# Design review: an antibody Fv against dynein light chain

The target is dynein light chain from Basidiomycota: MSSEALNSPPATSALSSESSSNVRSLKPVIKNVDMSEDMQSETIEIAYDALEKFSVEKDMAGHVKRTMDQKFGPTWHAVVGQRYGSYVTHETKHFIYFYLGQMAFLLWRA

The starting Fv, numbered sequentially along each chain: VH: QVQLKESGPGLVAPSQSLSITCTVSGFTRKFYQVNWVRQPPGKGLEWLGMIWYNGETAYNSALKSRLSISKDNSKSQVFLKMNSLHTDDTARYYCARSYSLIMDYWGQGTTLTVSS VL: DIQMTQSPASLSASVGETVTITCRASGNIDDYLAWYQQKQGKSPQLLVYYADKLADGVPSRFSGSGSGTQYSLKINSLQPEDFGSYYCQHSYGTPWTFGGGTKLEIK

The two are predicted to dock like this:
Amino acid sequence: MSSEALNSPPATSALSSESSSNVRSLKPVIKNVDMSEDMQSETIEIAYDALEKFSVEKDMAGHVKRTMDQKFGPTWHAVVGQRYGSYVTHETKHFIYFYLGQMAFLLWRA
Amino acid sequence: QVQLKESGPGLVAPSQSLSITCTVSGFTRKFYQVNWVRQPPGKGLEWLGMIWYNGETAYNSALKSRLSISKDNSKSQVFLKMNSLHTDDTARYYCARSYSLIMDYWGQGTTLTVSS
Amino acid sequence: DIQMTQSPASLSASVGETVTITCRASGNIDDYLAWYQQKQGKSPQLLVYYADKLADGVPSRFSGSGSGTQYSLKINSLQPEDFGSYYCQHSYGTPWTFGGGTKLEIK
């Protein structure tokens, strides 16, 4: 298996018609960011994977946090949910806040 | 294609220091780790540590005080240094690339013998 | 630190038999578990990742299973080329650790 296959979910999974759209068709909406473009792309991919694999926000946050730690080095923090306020102190170039659909992903390293 | 190759001194006396170089080529992704793993003769694998793309490191807890991993991106090289060698450090030393939590490419390894 | 206890340490089996190797983690590793095969004189090769996903090119007679702290590698219809050593390894967080290994001898 190639390393890209390990990081890439299978080609578009058949998400149910109940969802009305494939998770991967959701366009990211970045609300606030301090992160390199390359890292943003990898981070958004991790978020898509979390949406495909889990239905509970806590499990998505756990998956995202652990994957970020392993890929980019500890210590990352993740909050996943639909509506919340936040105020965090983060390491320079290690912060992103974005939406996929109605799900907000707040990620930072500290 | 991704390749890793270790090179080291082969034979070293006790109490001296080891430096092994891992030369990495063919890797196109930016955010990978290079790991060091050793295997004493007839024994199992032991993870020594890793270095992330940005130079940060993590180490085996039991060996942490004697290990240092560093890199030179301009030469595509990663270095393992180990101080205060013992005969128990005799082993085959591998470098391995990991991406997404998995060591998917391994070098052939290089043998270190620590002997007086 | 999470320690991996692998059993058995050695195993003899005939071609065609089914064997199971197990790994227990000292704490939950949430399926961040890989299996490697090492043939004599060679570097380790990835067999299974994320507990139950086969790496490219690995025959379907290999399968991984488990969750939490208990994991297994199963080899159905053992072939002569399957002899060698097998290692589990967790990547739940650093430090990463390997199990002690299982030497599989075919006879």
């Amino acid at each position: 298996m190639s390393s890209e296959a390990l990081n890439s979910p299978p080609a578009t999974s058949a998400l149910s018609s109940e969802s009305s759209s494939n998770v991967r068709s959701l366009k990211p909406v970045i609300k606030n960011v301090d992160m390199s473009e390359d890292m943003q792309s990898e981070t958004i991919e991790i978020a898509y994977d979390a949406l495909e694999k889990f239905s509970v926000e806590k499990d998505m946050a756990g998956h995202v946090k652990r994957t970020m730690d392993q890929k980019f080095g500890p210590t990352w923090h993740a909050v996943v949910g639909q509506r919340y306020g936040s105020y965090v102190t983060h390491e320079t170039k290690h912060f992103i806040y974005f939406y996929l659909g109605q799900m907000a992903f707040l990620l930072w390293r500290a | 294609q991704v390749q890793l190759k270790e090179s080291g001194p082969g034979l070293v006396a006790p109490s001296q220091s080891l430096s092994i170089t891992c030369t990495v080529s063919g890797f196109t992704r930016k955010f990978y780790q290079v790991n060091w793993v050793r295997q004493p003769p007839g024994k199992g694998l032991e993870w020594l540590g890793m270095i992330w793309y940005n130079g940060e490191t993590a180490y085996n807890s039991a060996l942490k005080s004697r290990l240092s991993i560093s890199k030179d991106n301009s030469k595509s090289q990663v270095f393992l240094k180990m101080n205060s060698l013992h005969t128990d450090d005799t082993a085959r030393y591998y470098c391995a690339r990991s991406y997404s939590l998995i060591m998917d490419y391994w070098g052939q390894g290089t043998t270190l013998t620590v002997s007086s | 630190d999470i320690q991996m206890t692998q059993s058995p340490a050695s195993l003899s089996a005939s071609v065609g038999e089914t064997v199971t190797i197990t790994c227990r983690a000292s704490g939950n590793i949430d399926d961040y578990l890989a299996w490697y095969q090492q043939k004599q004189g060679k570097s380790p090769q990835l067999l299974v990742y994320y507990a139950d996903k086969l790496a490219d090119g690995v025959p379907s007679r290999f399968s991984g299973s488990g969750s939490g702290t208990q994991y297994s590698l199963k080899i159905n219809s053992l072939q002569p080329e399957d002899f060698g050593s097998y290692y589990c390894q967790h990547s739940y967080g650093t430090p990463w650790t390997f199990g002690g290994g299982t030497k599989l001898e075919i006879k």

All structures and binding changes described here were predicted by computation, and none was checked by measurement.

## Trial 1

Changing heavy-chain Arg29 to Gly and Trp52 to Tyr was strongly disfavored by the calculation. Arg29, in CDR-H1, had formed a salt bridge with target Glu42. Trp52, in CDR-H2, had hydrogen-bonded to the backbone of target Gln70 and lain against Phe72, Gly73 and Pro74, where a helix gives way to a loop. The variant could not be placed reliably, so either the lost charge or the smaller ring may have been responsible.

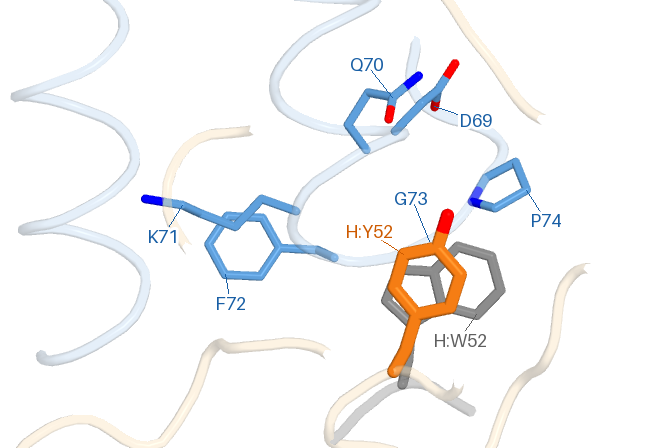
Heavy-chain Trp52 to Tyr beside target Gln70 and Phe72 to Pro74, with the old side chain gray, the new one orange and target residues blue. Throughout, dashed lines are the polar contacts of just the one model drawn; the text counts only contacts that most of the models share.

## Trial 2

With heavy-chain Phe31 to Tyr, heavy-chain Tyr99 to Ser and light-chain Leu54 to Glu, the Fv was predicted to bind far worse. Phe31 had nestled among target Asp38, Met39, Glu42 and Phe72, and Tyr99 in CDR-H3 had hydrogen-bonded to Glu42. Leu54 had made no lasting contact. No dependable pose emerged, but an added hydroxyl might crowd the first site, and serine is probably too short to reach the glutamate.

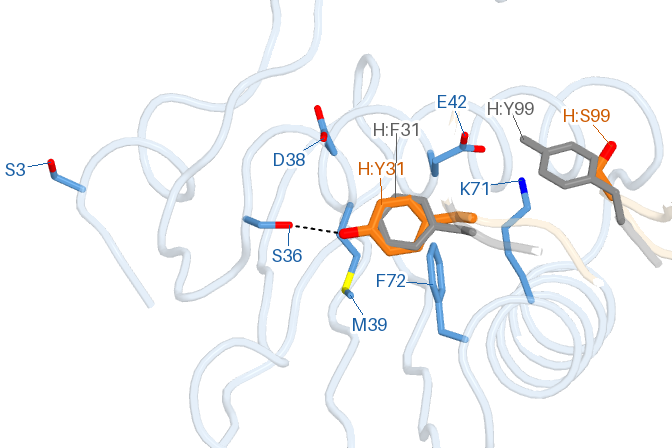
Heavy-chain Phe31 to Tyr and Tyr99 to Ser near target Asp38, Met39, Glu42 and Phe72.

## Trial 3

Light-chain Asp30 to Glu, Tyr32 to Phe and Gly93 to Ser gave what was expected to be a stronger binder, which became the reference. In CDR-L1, Asp30 had only grazed target Arg66, whereas the longer glutamate packed against it and formed a salt bridge. Phe32 kept the tyrosine's contact with Arg66 and added His63 on the same helix. Position 93 still only brushed target Gln70. Better coverage of this helix plausibly explained the gain.

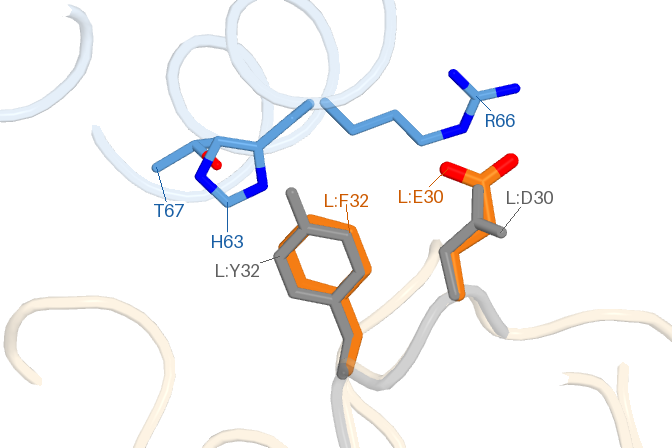
Light-chain Tyr32 to Phe and Asp30 to Glu by target His63, Arg66 and Thr67, with the old binder overlaid on the new pose.

## Trial 4

Heavy-chain Leu101 to Ile, light-chain Glu30 to Asp and light-chain Trp96 to Gln were computed to be about neutral, and the reference was kept. Ile101 held target Gln70 but lost Thr67, Asp30 lost Arg66, and Gln96 lacked the tryptophan's hydrogen bond to Gln70. A few neighboring contacts also disappeared. New contacts to Gln70 from light-chain Phe32 and the Ser91 backbone may have compensated.

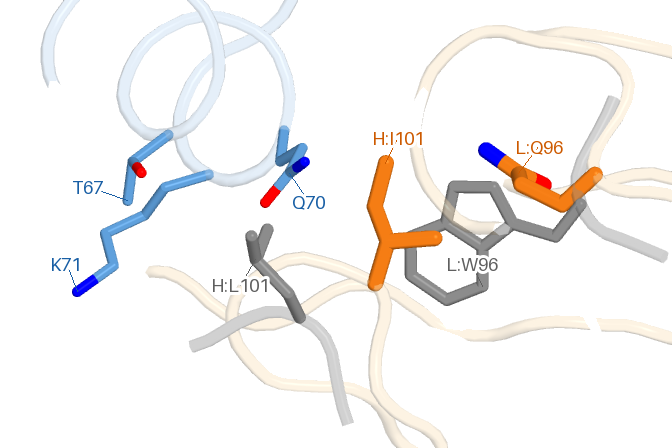
Heavy-chain Leu101 to Ile and light-chain Trp96 to Gln around target Thr67, Gln70 and Lys71.

## Trial 5

Heavy-chain Trp52 to Arg and Ile102 to Arg, with light-chain Glu30 to Asp, were computed to be highly unfavorable. The model found no trustworthy pose. Asp30 had been tolerated in trial 4, and Ile102 had no stable target contact. Suspicion therefore fell on replacing the broad indole against target Phe72 to Pro74 with a flexible cation, although Arg102 could also have disturbed CDR-H3.

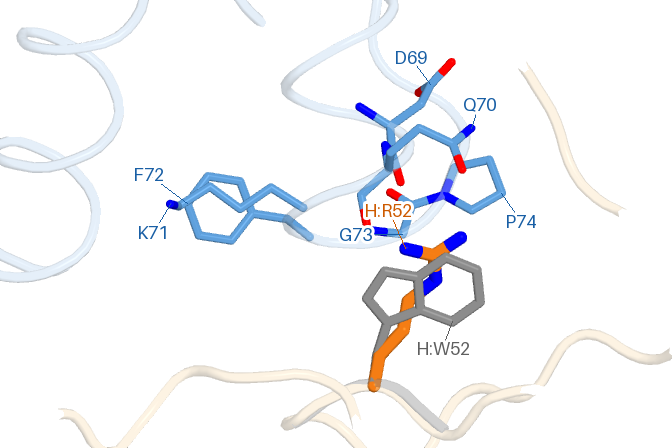
Heavy-chain Trp52 to Arg near target Asp69 to Pro74, with the variant overlaid on the earlier design's pose.

## Trial 6

The calculation favored heavy-chain Asp104 to Glu with light-chain Tyr50 to Asn, and this became the reference. Tyr50, in CDR-L2, had packed against target Lys53 and His63 and hydrogen-bonded to the histidine. Asn50 made no persistent contact, nor did either acid at 104, and heavy-chain Gln33 lost a hydrogen bond to the target Gln70 backbone. These contacts did not explain the gain.

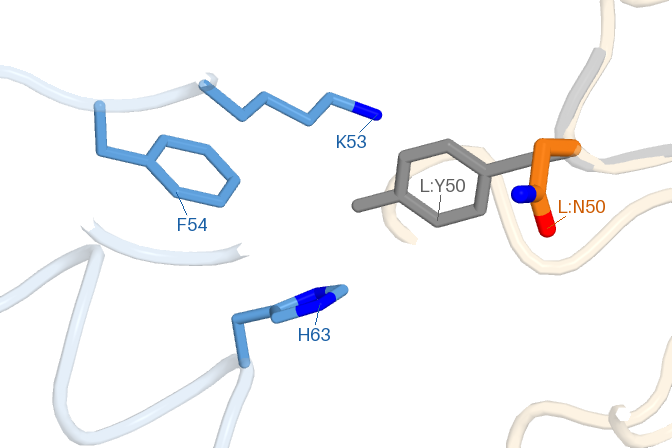
Light-chain Tyr50 to Asn near target Lys53, Phe54 and His63.

## Trial 7

Heavy-chain Lys30 to Arg with light-chain Tyr92 to Asn was expected to make a much weaker binder. Arg30 gained a salt bridge to target Asp38 and a hydrogen bond to Ser36. In CDR-L3, however, Tyr92 had both packed against and hydrogen-bonded to target Arg66, which Asn92 scarcely reached. Light-chain Phe32 also lost Arg66, and Trp96 lost its bond to target Gln70. A looser grip on this helix may have outweighed the new contacts.

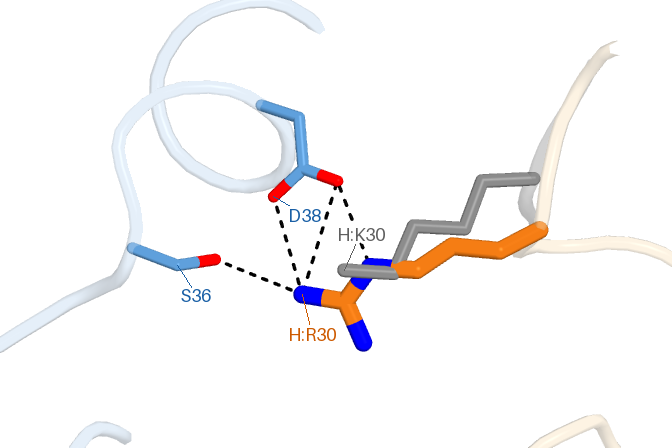
Heavy-chain Lys30 to Arg beside target Ser36 and Asp38.

## Trial 8

A variant with heavy-chain Glu56 to Gln, light-chain Asn50 to Tyr and light-chain Lys53 to Arg was predicted to bind worse. Position 56, in CDR-H2, traded its salt bridge with target Arg109 for a hydrogen bond, and gained packing on Gly73 and a bond to the Pro74 backbone. Heavy-chain Tyr53 added hydrogen bonds to target His94 and Arg109. The restored Tyr50 touched target His63, while light-chain Arg53 stayed clear of the target. Either the lost salt bridge or the returning tyrosine could have been costly.

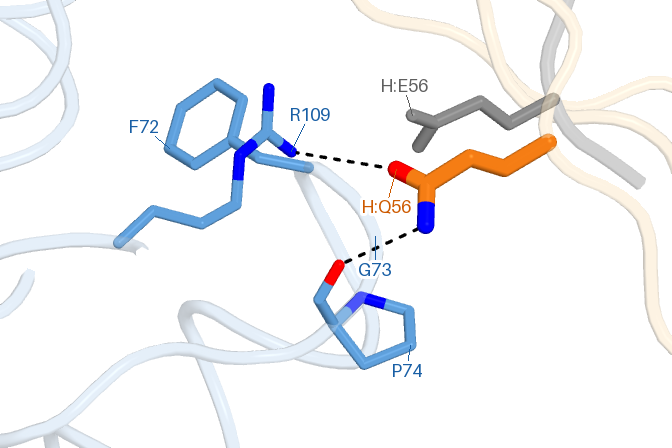
Heavy-chain Glu56 to Gln near target Gly73, Pro74 and Arg109.

## Trial 9

Light-chain Asp31 to Pro and Thr94 to Gln were disfavored by the calculation. Pro31 gave up a salt bridge with target Lys53 and rested on His63 instead, while Gln94 turned a glancing contact with target Gln70 into a hydrogen bond. Heavy-chain Leu101 lost its packing on target Lys71. The missing charge, or proline's constraint on CDR-L1, may have cost more than the new contacts returned.

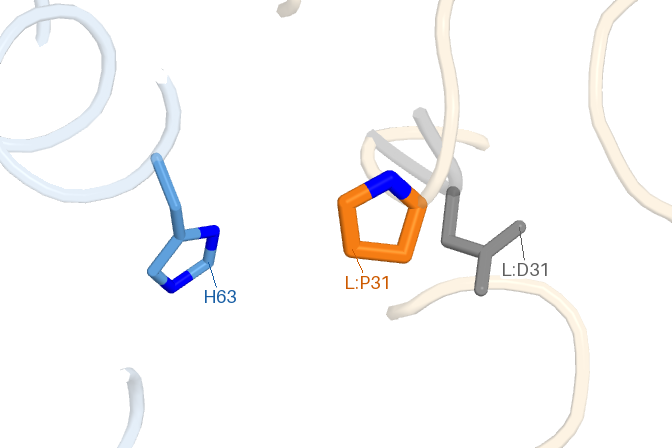
Light-chain Asp31 to Pro beside target His63, with the old binder overlaid on the new pose.

## Trial 10

Combining heavy-chain Tyr53 to Ile, heavy-chain Glu56 to Gln and light-chain Trp96 to Tyr was computed to be unfavorable. Gln56 behaved as in trial 8, but Ile53 lost the tyrosine's packing on target Phe72, and Tyr96 made no hydrogen bond to target Gln70. Heavy-chain Gln33, Trp52 and Asn54 gained bonds to the target backbone, apparently too little to offset the losses.

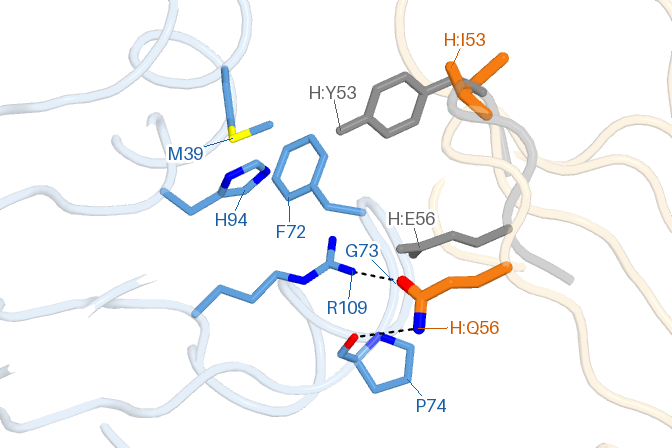
Heavy-chain Glu56 to Gln and Tyr53 to Ile near target Phe72, Pro74, His94 and Arg109.

## Trial 11

The Fv was predicted to bind much worse after heavy-chain Glu56 to Thr and Leu101 to Glu. Thr56 reduced the salt bridge with target Arg109 to a hydrogen bond. Leu101, in CDR-H3, had covered target Thr67, Gln70 and Lys71, whereas Glu101 hardly met Gln70. Since isoleucine had been tolerated here, this helical surface probably preferred a nonpolar side chain to a carboxylate.

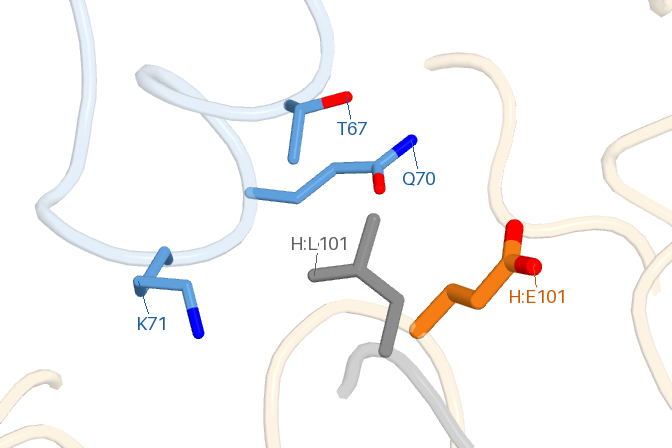
Heavy-chain Leu101 to Glu by target Thr67, Gln70 and Lys71.

## Trial 12

Heavy-chain Glu56 to Gln and Ile102 to Ala, with light-chain Lys53 to Arg, were computed to be favorable and formed the new reference. Gln56 let go of target Arg109, packed on Gly73 and hydrogen-bonded to the Pro74 backbone, as an amide can and a carboxylate cannot. Heavy-chain Tyr53 again bonded to target His94 and Arg109. Neither Ala102 nor light-chain Arg53 made a lasting contact. This variant differed from that of trial 8 only in having Ala102 and light-chain Asn50, so one or both accounted for the reversal.

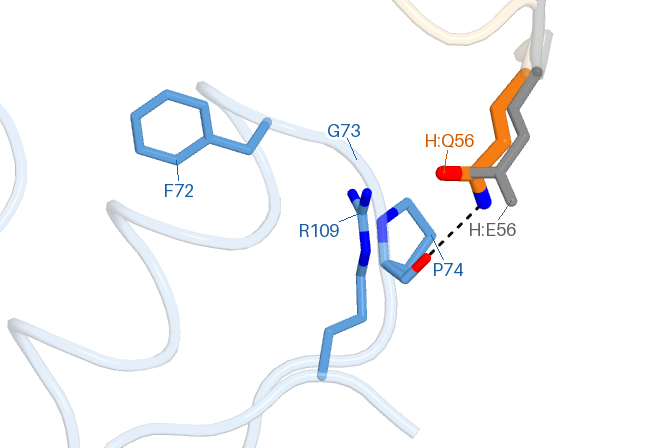
Heavy-chain Glu56 to Gln near target Gly73, Pro74 and Arg109, with the old binder overlaid on the new pose.

## Trial 13

Light-chain Leu54 to Phe and Ala55 to Glu left predicted binding essentially unchanged and were not kept. The pose shifted, but neither CDR-L2 position engaged the target consistently before or after.

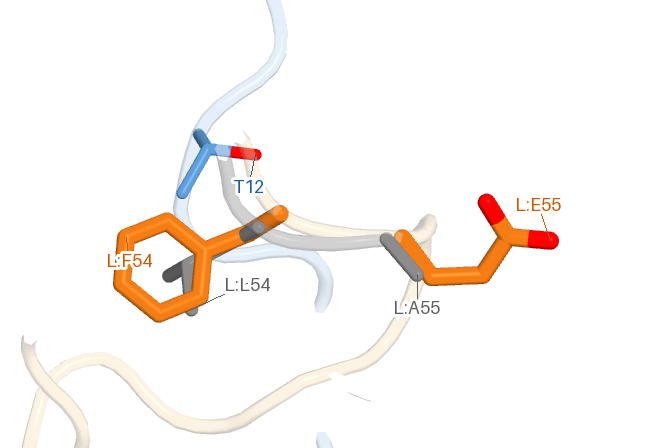
Light-chain Leu54 to Phe and Ala55 to Glu with target Thr12, the old binder overlaid on the new pose.

## Trial 14

A weaker binder was expected from heavy-chain Tyr53 to Trp, Tyr99 to Leu and Tyr105 to Leu. Trp53 packed on target Met39 instead of Phe72 and lost the bonds to His94 and Arg109, though heavy-chain Gln56 picked up Arg109. Leu99 lost all the tyrosine's contacts with target Glu42 and Lys71, and position 105 remained out of contact. Like serine in trial 2, leucine could not supply a long-reaching hydroxyl for Glu42, which may have mattered.

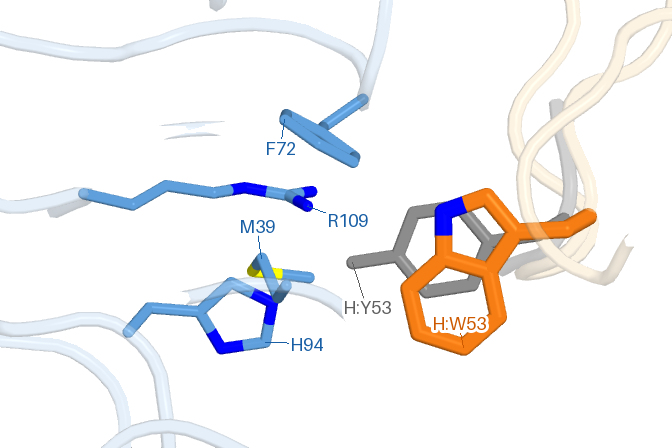
Heavy-chain Tyr53 to Trp among target Met39, Phe72, His94 and Arg109.

## Trial 15

The calculation heavily disfavored heavy-chain Thr28 to Ser with light-chain Tyr49 to Arg and Ser91 to His. Position 28 and framework position 49 had no sustained target contact in either form. The backbones of light-chain His91 and Tyr92 gained hydrogen bonds to target Gln70, while light-chain Phe32 lost Thr67. So large a penalty was not evident from the contacts, and may have reflected disturbed packing within the Fv.

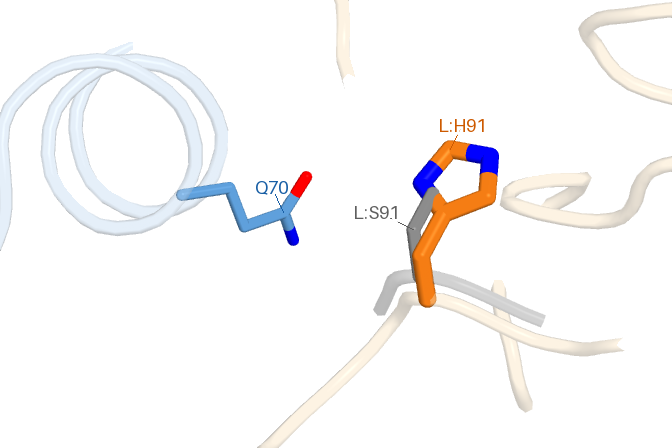
Light-chain Ser91 to His beside target Gln70.

## Trial 16

Heavy-chain Tyr53 to Phe, with light-chain Asp56 to Glu and Ser93 to Pro, was predicted to bind far worse. Phe53 lost the hydroxyl's bonds to target His94 and Arg109, along with the packing on Phe72. Light-chain position 56 stayed out of contact. Pro93 skimmed target Gln70 as serine had, but neighboring Tyr92 lost its hydrogen bond to Arg66, perhaps because proline reshaped CDR-L3. Either site could have contributed.

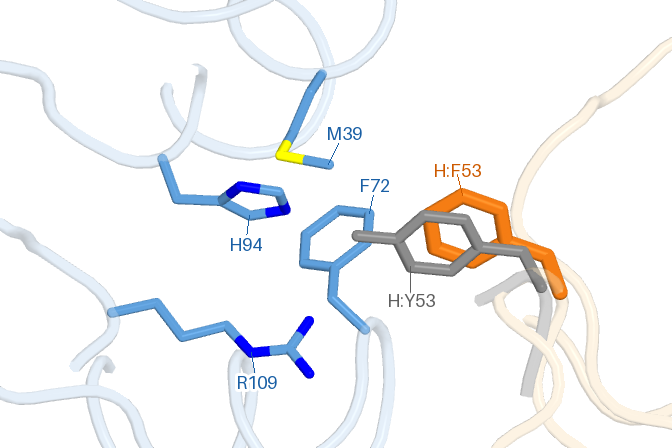
Heavy-chain Tyr53 to Phe among target Met39, Phe72, His94 and Arg109.

## Trial 17

Heavy-chain Lys30 to Leu, light-chain Asp56 to Ala and light-chain Tyr92 to Asp were computed to be strongly unfavorable. Leu30 still touched target Asp38 but could not form the lysine's salt bridge, and Ala56 made no contact. Asp92 formed a salt bridge with target Arg66 at the expense of the ring's packing. With trial 7, this suggested that Arg66 preferred an aromatic partner at 92, although both trials also altered heavy-chain Lys30.

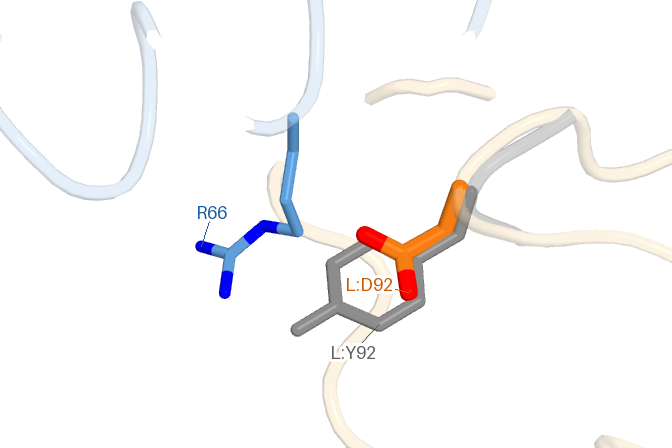
Light-chain Tyr92 to Asp beside target Arg66.

## Trial 18

Heavy-chain Tyr53 to Trp, with light-chain Asp31 to Tyr and Asp56 to Thr, was predicted to bind about as well as the reference and was not adopted. Trp53 lost the bonds to target His94 and Arg109 but packed on Met39 and Phe72 and bonded to the Phe72 backbone, while heavy-chain Gln56 took over Arg109. Tyr31 exchanged the salt bridge with target Lys53 for packing on Lys53 and Phe54, and Thr56 made no contact. These trades apparently balanced, hinting that the cost in trial 14 lay more with Leu99 or Leu105.

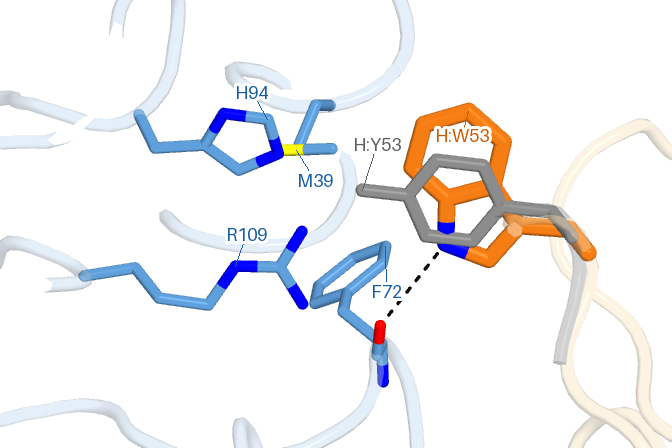
Heavy-chain Tyr53 to Trp among target Met39, Phe72, His94 and Arg109.

## The resulting design

The best design came from trial 12. It had a confidently modelled interface and was predicted to bind far better than the start. It carried heavy-chain Gln56, Ala102 and Glu104, and light-chain Glu30, Phe32, Asn50, Arg53 and Ser93.

Its sequence: VH: QVQLKESGPGLVAPSQSLSITCTVSGFTRKFYQVNWVRQPPGKGLEWLGMIWYNGQTAYNSALKSRLSISKDNSKSQVFLKMNSLHTDDTARYYCARSYSLAMEYWGQGTTLTVSS VL: DIQMTQSPASLSASVGETVTITCRASGNIEDFLAWYQQKQGKSPQLLVYNADRLADGVPSRFSGSGSGTQYSLKINSLQPEDFGSYYCQHSYSTPWTFGGGTKLEIK

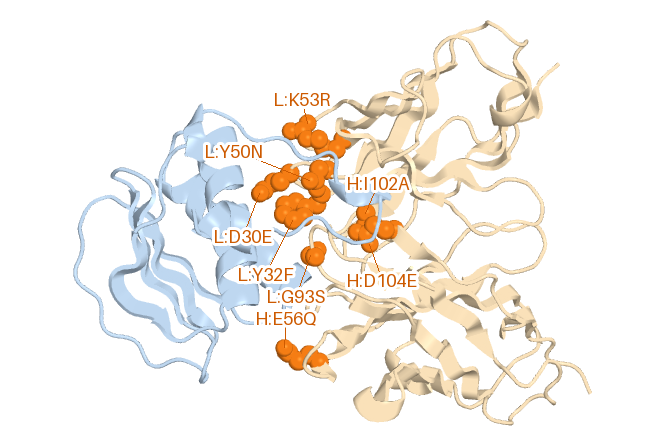
The final complex, with the target pale blue, the binder pale orange and side chains that differ from the start as orange spheres.

## What the predictions favor against this target

No change was tested alone, so these preferences are inferences. Around target Gln70 to Pro74, the predictions favored large aromatic and nonpolar side chains: heavy-chain Trp52, Tyr53 and Leu101, with Trp at 53 and Ile at 101 tolerated. A glutamine at heavy-chain 56 could bond to the loop backbone while Tyr53 reached target His94 and Arg109. Near target Asp38 and Glu42, they favored keeping heavy-chain Lys30 for charge, Phe31 for packing and Tyr99 for its hydroxyl.

Around target His63 and Arg66, they favored rings at light-chain 32 and 92, a long acid at 30 and the small Asn rather than Tyr at 50. The salt bridges from light-chain 30 and 31, and the bond from Trp96 to target Gln70, appeared replaceable when other contacts formed.

The predictions argued against replacing heavy-chain Trp52, Tyr99 or light-chain Tyr92 with smaller or charged residues, putting an acid at heavy-chain 101, or placing proline at light-chain 31 or 93. A new hydrogen bond or salt bridge was a poor guide by itself, and often failed to make up for packing lost elsewhere.